# Reading a binder interface: ISxac2 transposase

The surface this binder covers on ISxac2 transposase, a protein from Pseudomonadota, is built mostly from helices, with a little strand and loop. The target sequence may represent just one domain.

Target: MYRIYRELELNLRIKPKKRLVREKPEPLAVPESINTVWSMDCMHDQLADGRSFRLFNVLDDVNREALAIEVDLSLPSARVIRSLEQVIEWRGKPHIIRCDNGPEYLSGALLAWAERNGIGIEHIQPGKPQHNAYVERYNRTVRHAWLARTLFDTIAQVQAKATRWLWTYNHERPNMALGGITPAMKLAMAA

Starting minibinder, 94 residues: NKLKKLAKKMSKDDRHVVKKILAVQKKVDRLKKSGDGDEQELTRLIQILMRAISALRVKMHRNANHGGDEERQRLLKELKEEAKKIVKQLFKMM

Here is the predicted structure of the unmutated complex.
């Protein structure tokens, strides 16, 4: 079926498009409403004394808004659930949460929690990098902007910097994927 | 106090968010006088306010999409701006 259609397109000359991205800032699809898809991921780093720590990040894909950065020495599934419940309390529930296949995201506790709340969990397949592009870009930005630039002594120091970064990212930092506006401005415009 | 005046004008549906912001302002006022707030406590207060500001944006978005009450929209916006002032004050205290 598709092969036949492709052959006809070649003969009929498909105009090159106009689709364009015309949405200048990004060739990706038009954003949907808030709370449709969230992406979550964990970053790993070390304190000055060598102890490992984790940053748990949650984004809303529609406006690239960073919903949470939670810092701790470890990230068991109970901590992930607690962080998600905090976000849901003020934001509302997402339809779907995307994550990789990390062991904390494969736990029965998390999957049962998501089912009880009517939330779908989608694990990003390793061969589908485009499904992870938003959170990967966000994580790279976090690392470049502040995380890699300082050796931290405590997770409380990391959390304080992460909280200041979250404010800056959402309210003050232009985002070129959104056309040079902040995530907060994008949400206001969609109204 | 501007927050208290806003709280009296806000509807029942918005009371939860107003109450959280008022509670944080009261805590900030005490910490300024005592000088006792450490970085971890100040960070937690900022997180509460950032969540409240985000909730206010969601409420404003939904209100605008449903032929929204102009007075409610104005009050939500004023409350959001007051909360932002407190966030900036907390960052200065750190």
């Amino acid at each position: 079926m598709y092969r036949i259609y492709r052959e006809l397109e070649l003969n009929l000359r498909i105009k090159p498009k106009k689709r364009l991205v015309r949405e200048k800032p990004e060739p990706l699809a038009v954003p949907e409403s808030i709370n449709t898809v969230w992406s979550m991921d964990c970053m790993h780093d070390q304190l000055a004394d060598g102890r490992s720590f984790r940053l748990f990040n949650v984004l809303d894909d529609v406006n690239r808004e960073a919903l949470a950065i939670e810092v701790d020495l470890s990230l068991p599934s109970a901590r992930v659930i607690r962080s998600l419940e905090q976000v849901i309390e003020w934001r509302g529930k997402p339809h779907i949460i995307r994550c990789d296949n990390g062991p904390e995201y494969l736990s029965g506790a998390l999957l049962a929690w998501a089912e009880r709340n009517g939330i779908g969990i989608e694990h990003i397949q390793p061969g589908k990098p485009q499904h992870n592009a938003y959170v990967e870009r966000y994580n790279r930005t976090v690392r470049h902007a502040w995380l890699a630039r300082t050796l931290f002594d405590t997770i409380a120091q990391v959390q304080a910097k992460a909280t200041r970064w979250l404010w800056t990212y959402n309210h003050e930092r232009p985002n070129m994927a959104l056309g040079g506006i902040t995530p907060a401005m994008k949400l206001a415009m969609a109204a | 106090n501007k927050l208290k005046k806003l709280a009296k004008k806000m509807s029942k549906d918005d009371r939860h968010v107003v109450k959280k912001i008022l509670a944080v302002q009261k805590k900030v006022d005490r910490l300024k006088k005592s000088g006792d707030g450490d970085e971890q406590e100040l960070t937690r207060l900022i997180q509460i306010l950032m969540r409240a500001i985000s909730a206010l944006r969601v409420k404003m978005h939904r209100n605008a999409n449903h032929g929204g009450d102009e007075e409610r929209q104005r009050l939500l916006k004023e409350l959001k701006e007051e909360a932002k002032k407190i966030v900036k004050q907390l960052f200065k205290m750190m």

All structures and binding changes here come from computation, not from laboratory measurement.

At the outset, the binder's helix 3 runs from Ala160 and Thr163 of the target, past its Trp167 and Trp90, to its C-terminus. Helix 4 meets target Arg164 and Trp167. Each round applies edits to the best design so far, called the parent sequence, and is judged against it.

## Round 1: K20L, E39G, F91L

With K20L, E39G and F91L, predicted affinity falls sharply. Leu20, in binder helix 2, reaches target Trp90, but Gly39 loses the contact that glutamate makes with target Ala160. Binder Leu91 keeps the phenylalanine's partners, target Arg164 and Trp167, though a smaller side chain may cover them less well.

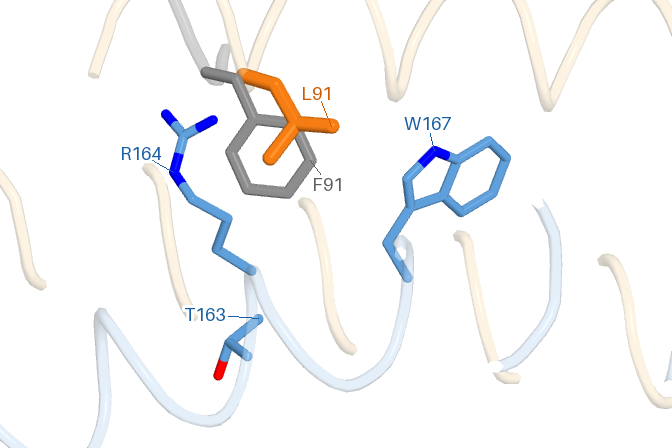
F91L beside target Thr163, Arg164 and Trp167, with the old side chain gray, the new one orange and target residues blue. Here and below, any dashes link polar atoms that lie close in one sampled model; only those that persist from model to model count as bonds in the text.

## Round 2: E39D, F91N

Given E39D and F91N, the binder is expected to engage the target far less readily. No reliable bound arrangement emerges, so the new contacts are unknown. Both edits shorten side chains that touch the target, and the second also replaces an aromatic ring with a polar amide.

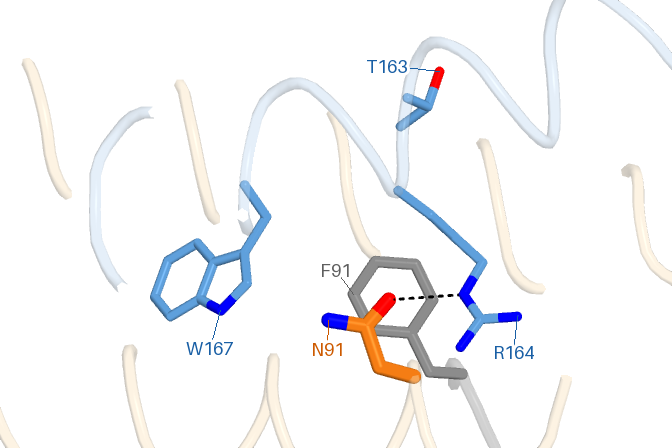
F91N with target Thr163, Arg164 and Trp167.

## Round 3: I53M, F91D, M94Y

Bearing I53M, F91D and M94Y, the design is predicted to bind much less strongly. Binder Met53 adds target His171 to its Trp167 contact, and Tyr94, at the binder's tip, leans on target Arg164. Binder Asp91 forms a salt bridge with that arginine but leaves Trp167. An exposed charge pair may be poor compensation for aromatic packing.

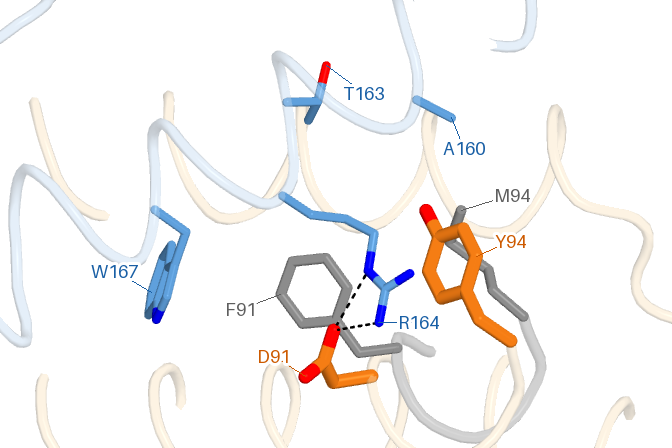
F91D and M94Y with target Ala160, Thr163, Arg164 and Trp167.

## Round 4: Q47N, N65V

For Q47N with N65V, the computed effect on binding is unfavorable. In helix 3, Gln47 only grazes the target, whereas Asn47 hydrogen-bonds to target Thr163. Binder Val65 gives up a faint touch on target Ala190 and Ala191. These small changes do not clearly explain the decline.

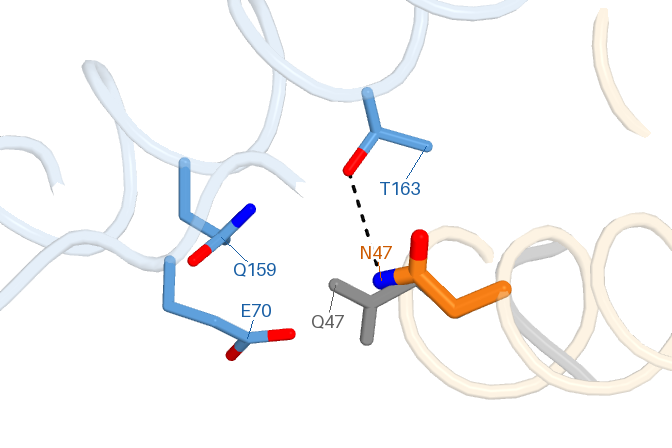
Q47N with target Glu70, Gln159 and Thr163.

## Round 5: R51F, F91Y

After R51F and F91Y, predicted affinity is roughly maintained. Binder Phe51 gives up arginine's salt bridge to target Glu70 and lies across target Gln86, Val87 and Trp90. Nearby, binder Ala52 reaches Trp90 and binder Ser54 hydrogen-bonds to target Arg91. Binder Tyr91 still touches target Arg164 but loses the backbone hydrogen bond and the Trp167 contact. Gains and losses may cancel, and the parent sequence stays.

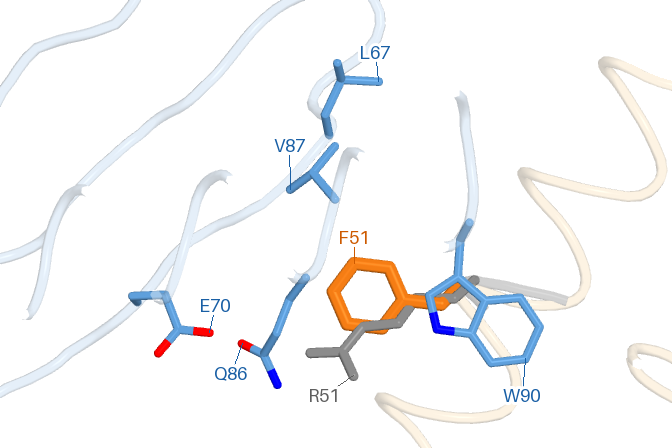
R51F with target Leu67, Glu70, Gln86, Val87 and Trp90.

## Round 6: A55D, R57K, A64G

With A55D, R57K and A64G in helix 3, the modelled binder associates far less readily. Binder Asp55 puts a charge against target Trp90, where alanine offers a methyl group. Binder Lys57 keeps target Leu187 but loses arginine's hydrogen bond to His171 and its contact with Ala184. Binder Gly64 lets go of target Ala191 and may also weaken the helix. Any of these could contribute.

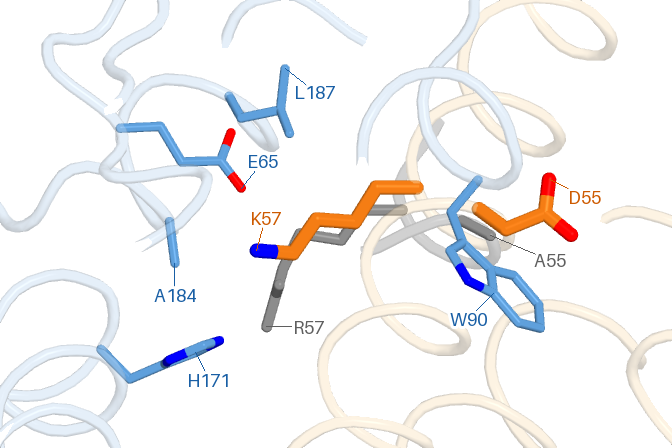
R57K and A55D with target Glu65, Trp90, His171, Ala184 and Leu187.

## Round 7: R51K, R57H

Carrying R51K and R57H, the binder has about the same predicted binding strength, and the parent sequence is retained. Binder Lys51 stays against target Trp90 without bridging to Glu70. Binder His57 keeps target Ala184 and Leu187 but makes no hydrogen bond to His171. Both polar links therefore look dispensable here, provided the packing survives.

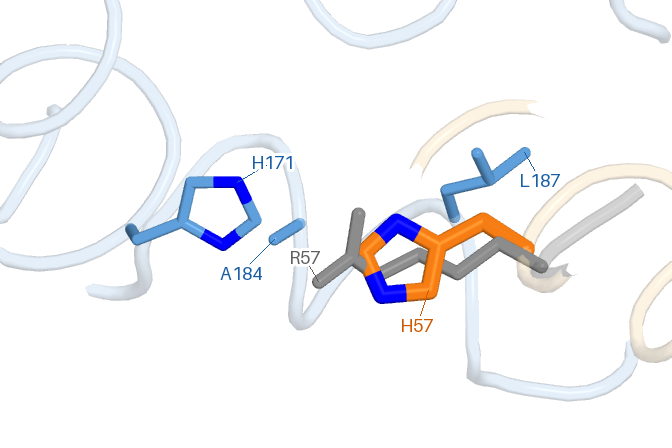
R57H with target His171, Ala184 and Leu187.

## Round 8: Q47L, N65M

Together, Q47L and N65M are strongly unfavorable for predicted binding. Binder Leu47 merely brushes target Thr163, and binder Met65 finds no lasting partner, so neither hydrophobic side chain gains real packing. The backbone hydrogen bond between binder Phe91 and target Arg164 also disappears. The contacts do not fully account for so large a drop.

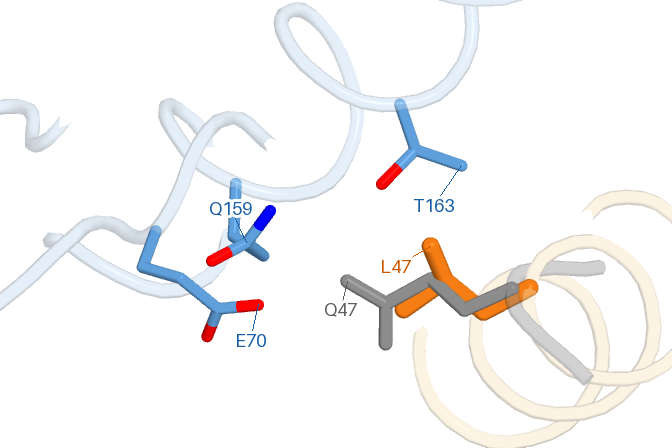
Q47L with target Glu70, Gln159 and Thr163.

## Round 9: F91Q, M94F

Following F91Q and M94F, computed affinity drops steeply. The model cannot place this variant with confidence. A plausible reading is that a ring at the binder's last residue cannot replace the one that helix 4 holds against target Arg164 and Trp167.

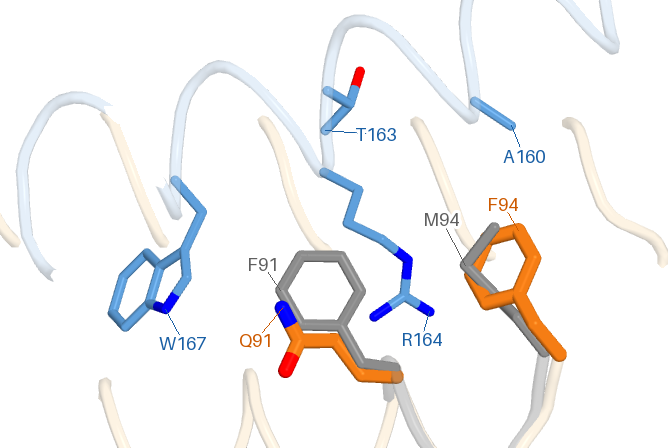
F91Q and M94F, overlaid on the parent's pose, with target Ala160, Thr163, Arg164 and Trp167.

## Round 10: Q47Y, M50E, R57V

Given Q47Y, M50E and R57V, the binder is predicted to bind less readily. Binder Tyr47 hydrogen-bonds to target Glu70. Binder Glu50 keeps methionine's contacts with target Leu166 and Trp167 and adds a hydrogen bond to Asn170. However, the short Val57 retains only target Leu187, and binder Phe91 loses its backbone hydrogen bond. The new polar links apparently do not cover these losses.

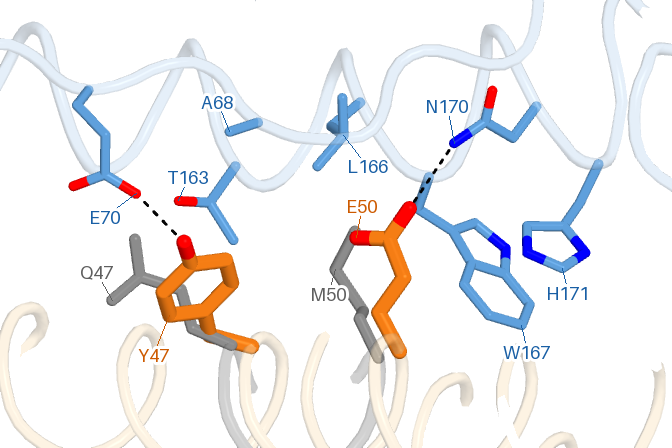
M50E and Q47Y with target Glu70, Thr163, Leu166, Trp167, Asn170 and His171.

## Round 11: K20R, R51F, N65R

Bearing K20R, R51F and N65R, the design is expected to bind more strongly, and it becomes the parent sequence. Where binder Lys20 only skims target Glu89, Arg20 forms a salt bridge with it and rests against target Trp90. Binder Phe51 again covers target Gln86, Val87 and Trp90, and the Ala52 and Ser54 contacts of round 5 return, this time with binder Phe91 intact. Binder Arg65 remains peripheral. Fuller enclosure of Trp90 is a likely explanation, although no edit is tested alone.

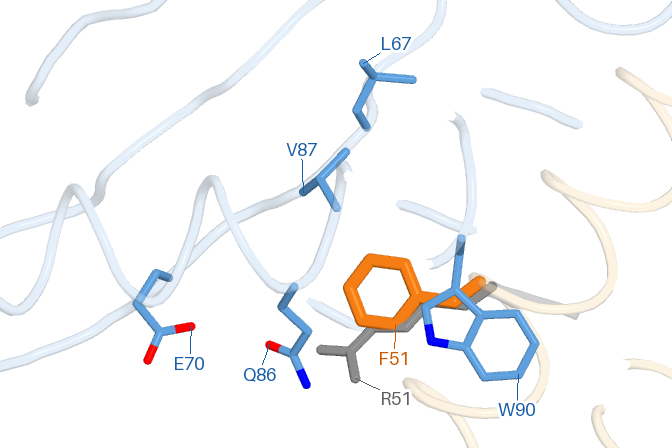
R51F with target Leu67, Glu70, Gln86, Val87 and Trp90.

## Round 12: A52Y, R57L

For A52Y with R57L, the predicted effect is unfavorable. Binder Tyr52 touches target Trp90, as alanine already does. Binder Leu57 loses target Ala184 and the salt bridge that Arg57 makes with target Glu65 in this parent. The binder shifts, and its Glu39 and Ile46 leave target Ala160 and Thr163. Extra bulk at 52 or lost reach at 57 could be responsible.

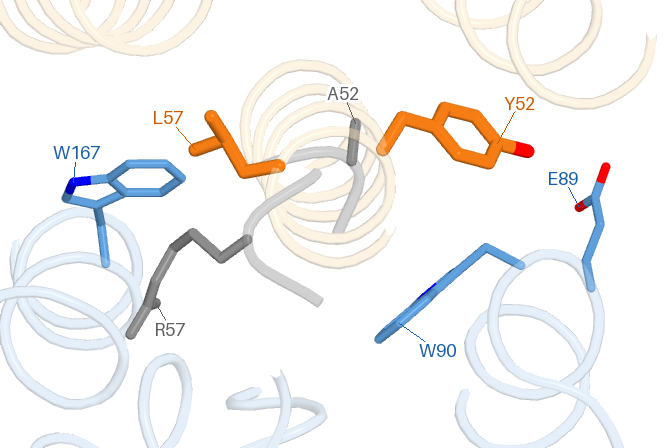
R57L and A52Y, with the parent overlaid on the new pose, near target Glu89, Trp90 and Trp167.

## Round 13: K88P, F91E

After K88P and F91E, modelled affinity decreases greatly. Proline replaces a lysine that hardly meets target Trp167, and it probably distorts helix 4. Binder Glu91, like aspartate earlier, pairs with target Arg164 while abandoning Trp167. The pose moves, bringing binder Arg44 close to the similarly charged target Arg82.

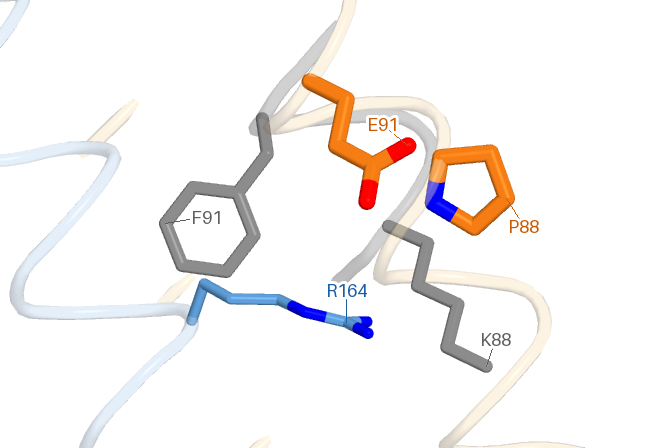
F91E and K88P, with the parent overlaid on the new pose, near target Arg164.

## Round 14: M50S, I53D

With M50S and I53D, the binder is predicted to engage more readily, and this variant becomes the parent sequence. Binder Ser50 gives up methionine's packing against target Leu166 and Trp167, only grazing the latter. Binder Asp53 keeps isoleucine's contact with Trp167 and adds a hydrogen bond to target His171, while binder Arg57 settles against target Glu65. Small polar residues may suit this spot by satisfying the histidine without crowding, though the two edits cannot be separated.

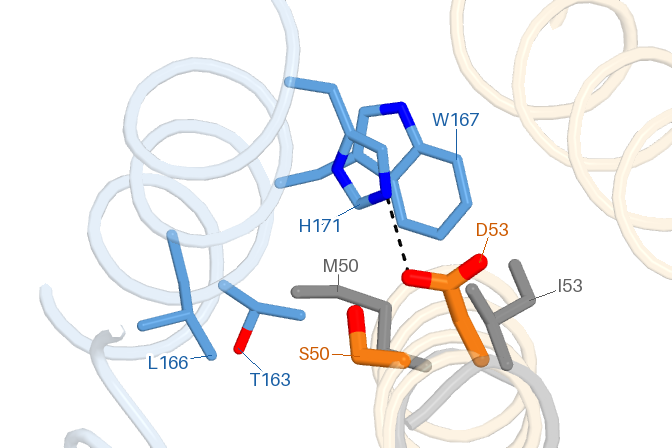
I53D and M50S with target Thr163, Leu166, Trp167 and His171.

## Round 15: E39L, Q40N, R57K

Carrying E39L, Q40N and R57K, the design binds less strongly in the prediction and takes a different pose. Binder Leu39 spreads over target Ala156, Gln159 and Ala160, while Asn40 loses glutamine's contact with Ala156. Binder Lys57 keeps only target Ala184, dropping Glu65, His171 and Leu187. Lysine preserves the charge, but probably cannot match the reach of arginine's broad, flat guanidinium group.

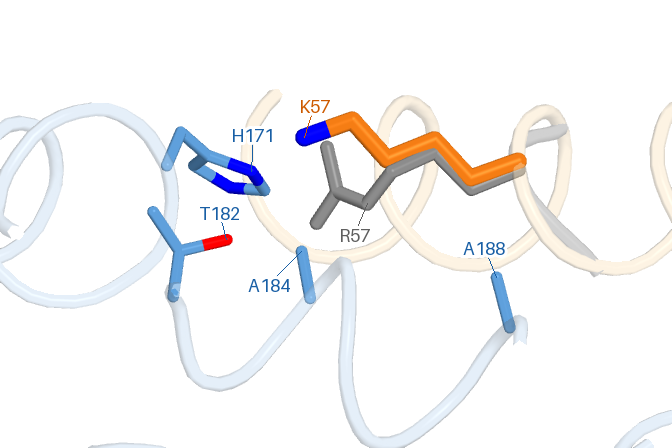
R57K, with the parent overlaid on the new pose, near target His171, Thr182, Ala184 and Ala188.

## Round 16: D53W, S54W, A55M

The combination of D53W, S54W and A55M is highly unfavorable for computed binding. Binder Trp53 touches target Trp167 and His171 but lacks aspartate's hydrogen bond. Binder Trp54 exchanges serine's bond to target Arg91 for contacts with Pro31, Ile34, Ala184 and Leu187. Binder Met55 leaves target Trp90 for Leu28 and Ala29. The pose shifts and binder Arg20 loses its salt bridge, suggesting that this much bulk displaces helix 3.

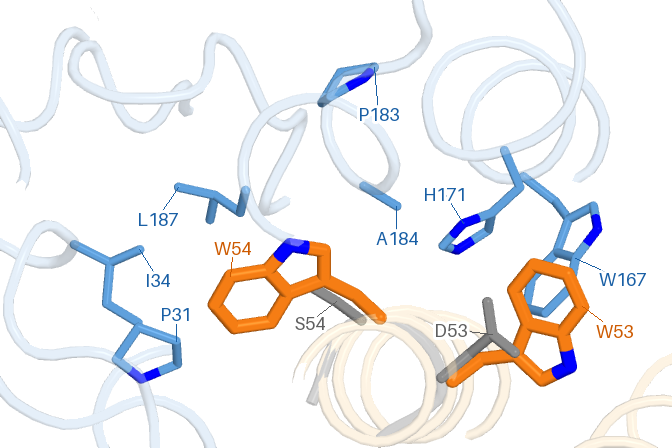
S54W and D53W, with the parent overlaid on the new pose, near target Pro31, Ile34, Trp167, His171, Ala184 and Leu187.

## Round 17: Q47N, F51I

Following Q47N and F51I, predicted affinity falls markedly. Binder Asn47 only brushes target Thr163. Binder Ile51 holds target Trp90 but not Gln86 or Val87. Binder His16 and Val17 now reach Trp90, while Ala52 leaves it and Arg20 parts from target Glu89. Isoleucine may cover this patch less well than a flat ring, but Q47N also appears in the decline of round 4 and could share responsibility.

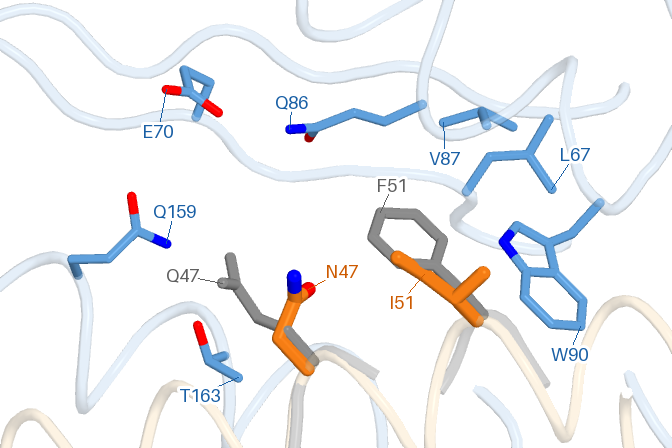
F51I and Q47N with target Glu70, Gln86, Val87, Trp90, Gln159 and Thr163.

## Round 18: R20A, E39N, V87I

Given R20A, E39N and V87I, the binder is expected to bind far less readily. Binder Ala20 still touches target Trp90 but cannot pair with Glu89. Binder Asn39 trades target Ala160 for a hydrogen bond to the backbone of Ala156, and binder Ile87 stays on target Trp167. The pose shifts, and binder Gln40 and Thr43 lose packing. The lost salt bridge and the rearranged start of helix 3 are both plausible causes.

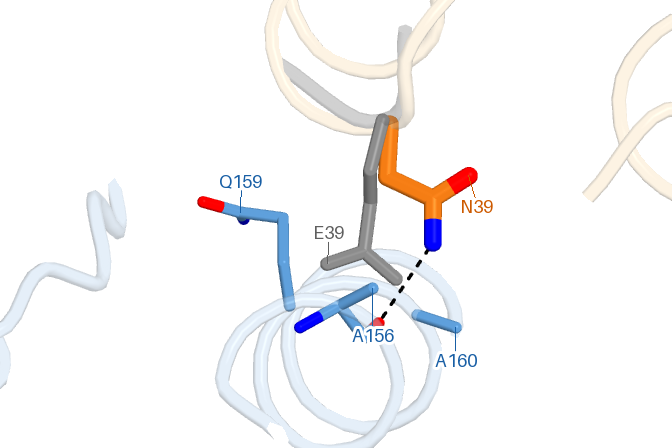
E39N, with the parent overlaid on the new pose, near target Ala156, Gln159 and Ala160.

## What this target wants

The best design is that of round 14, carrying K20R, M50S, R51F, I53D and N65R. Its interface is confidently modelled, and its predicted binding is far better than that of the start.

Final sequence: NKLKKLAKKMSKDDRHVVKRILAVQKKVDRLKKSGDGDEQELTRLIQILSFADSALRVKMHRNARHGGDEERQRLLKELKEEAKKIVKQLFKMM

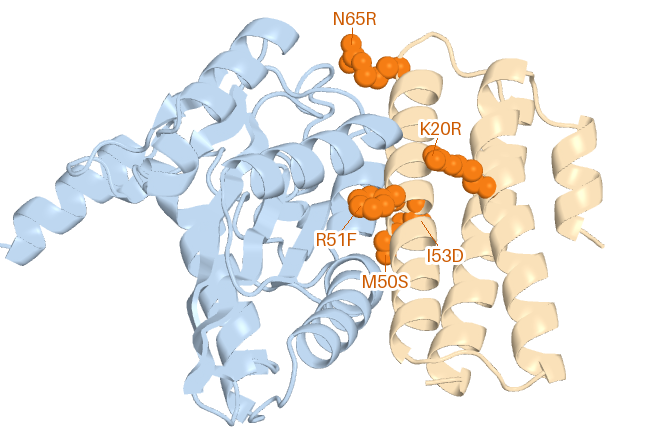
The final complex, with the target pale blue, the binder pale orange and side chains that differ from the start as orange spheres.

The predictions favor a binder organized around two target tryptophans. At Trp90, they favor phenylalanine at binder position 51, small residues at 52 and 55, and arginine at 20, which also pairs with target Glu89. At Trp167, they favor binder Phe91, which spans to target Arg164 and is supported by binder Lys84 and Val87. Only tyrosine appears at 91 without an overall predicted loss.

Between these patches, the preferred binder side chains are small and polar: Ser50, Asp53 facing target His171, and Ser54 facing target Arg91. Binder position 57 needs enough reach to cover target Ala184 and Leu187. Histidine manages this in an early variant, while arginine also links to target Glu65 and His171.

The predictions discourage nonaromatic residues at binder position 91, a cluster of bulky ones at 53 to 55, and proline within helix 4. Every variant that replaces binder Glu39 or Gln47 also fares worse. Because edits always come in groups, these preferences are inferences, but they point to one lesson: an added hydrogen bond or salt bridge is not favored when it comes at the cost of the packing that seats the helices.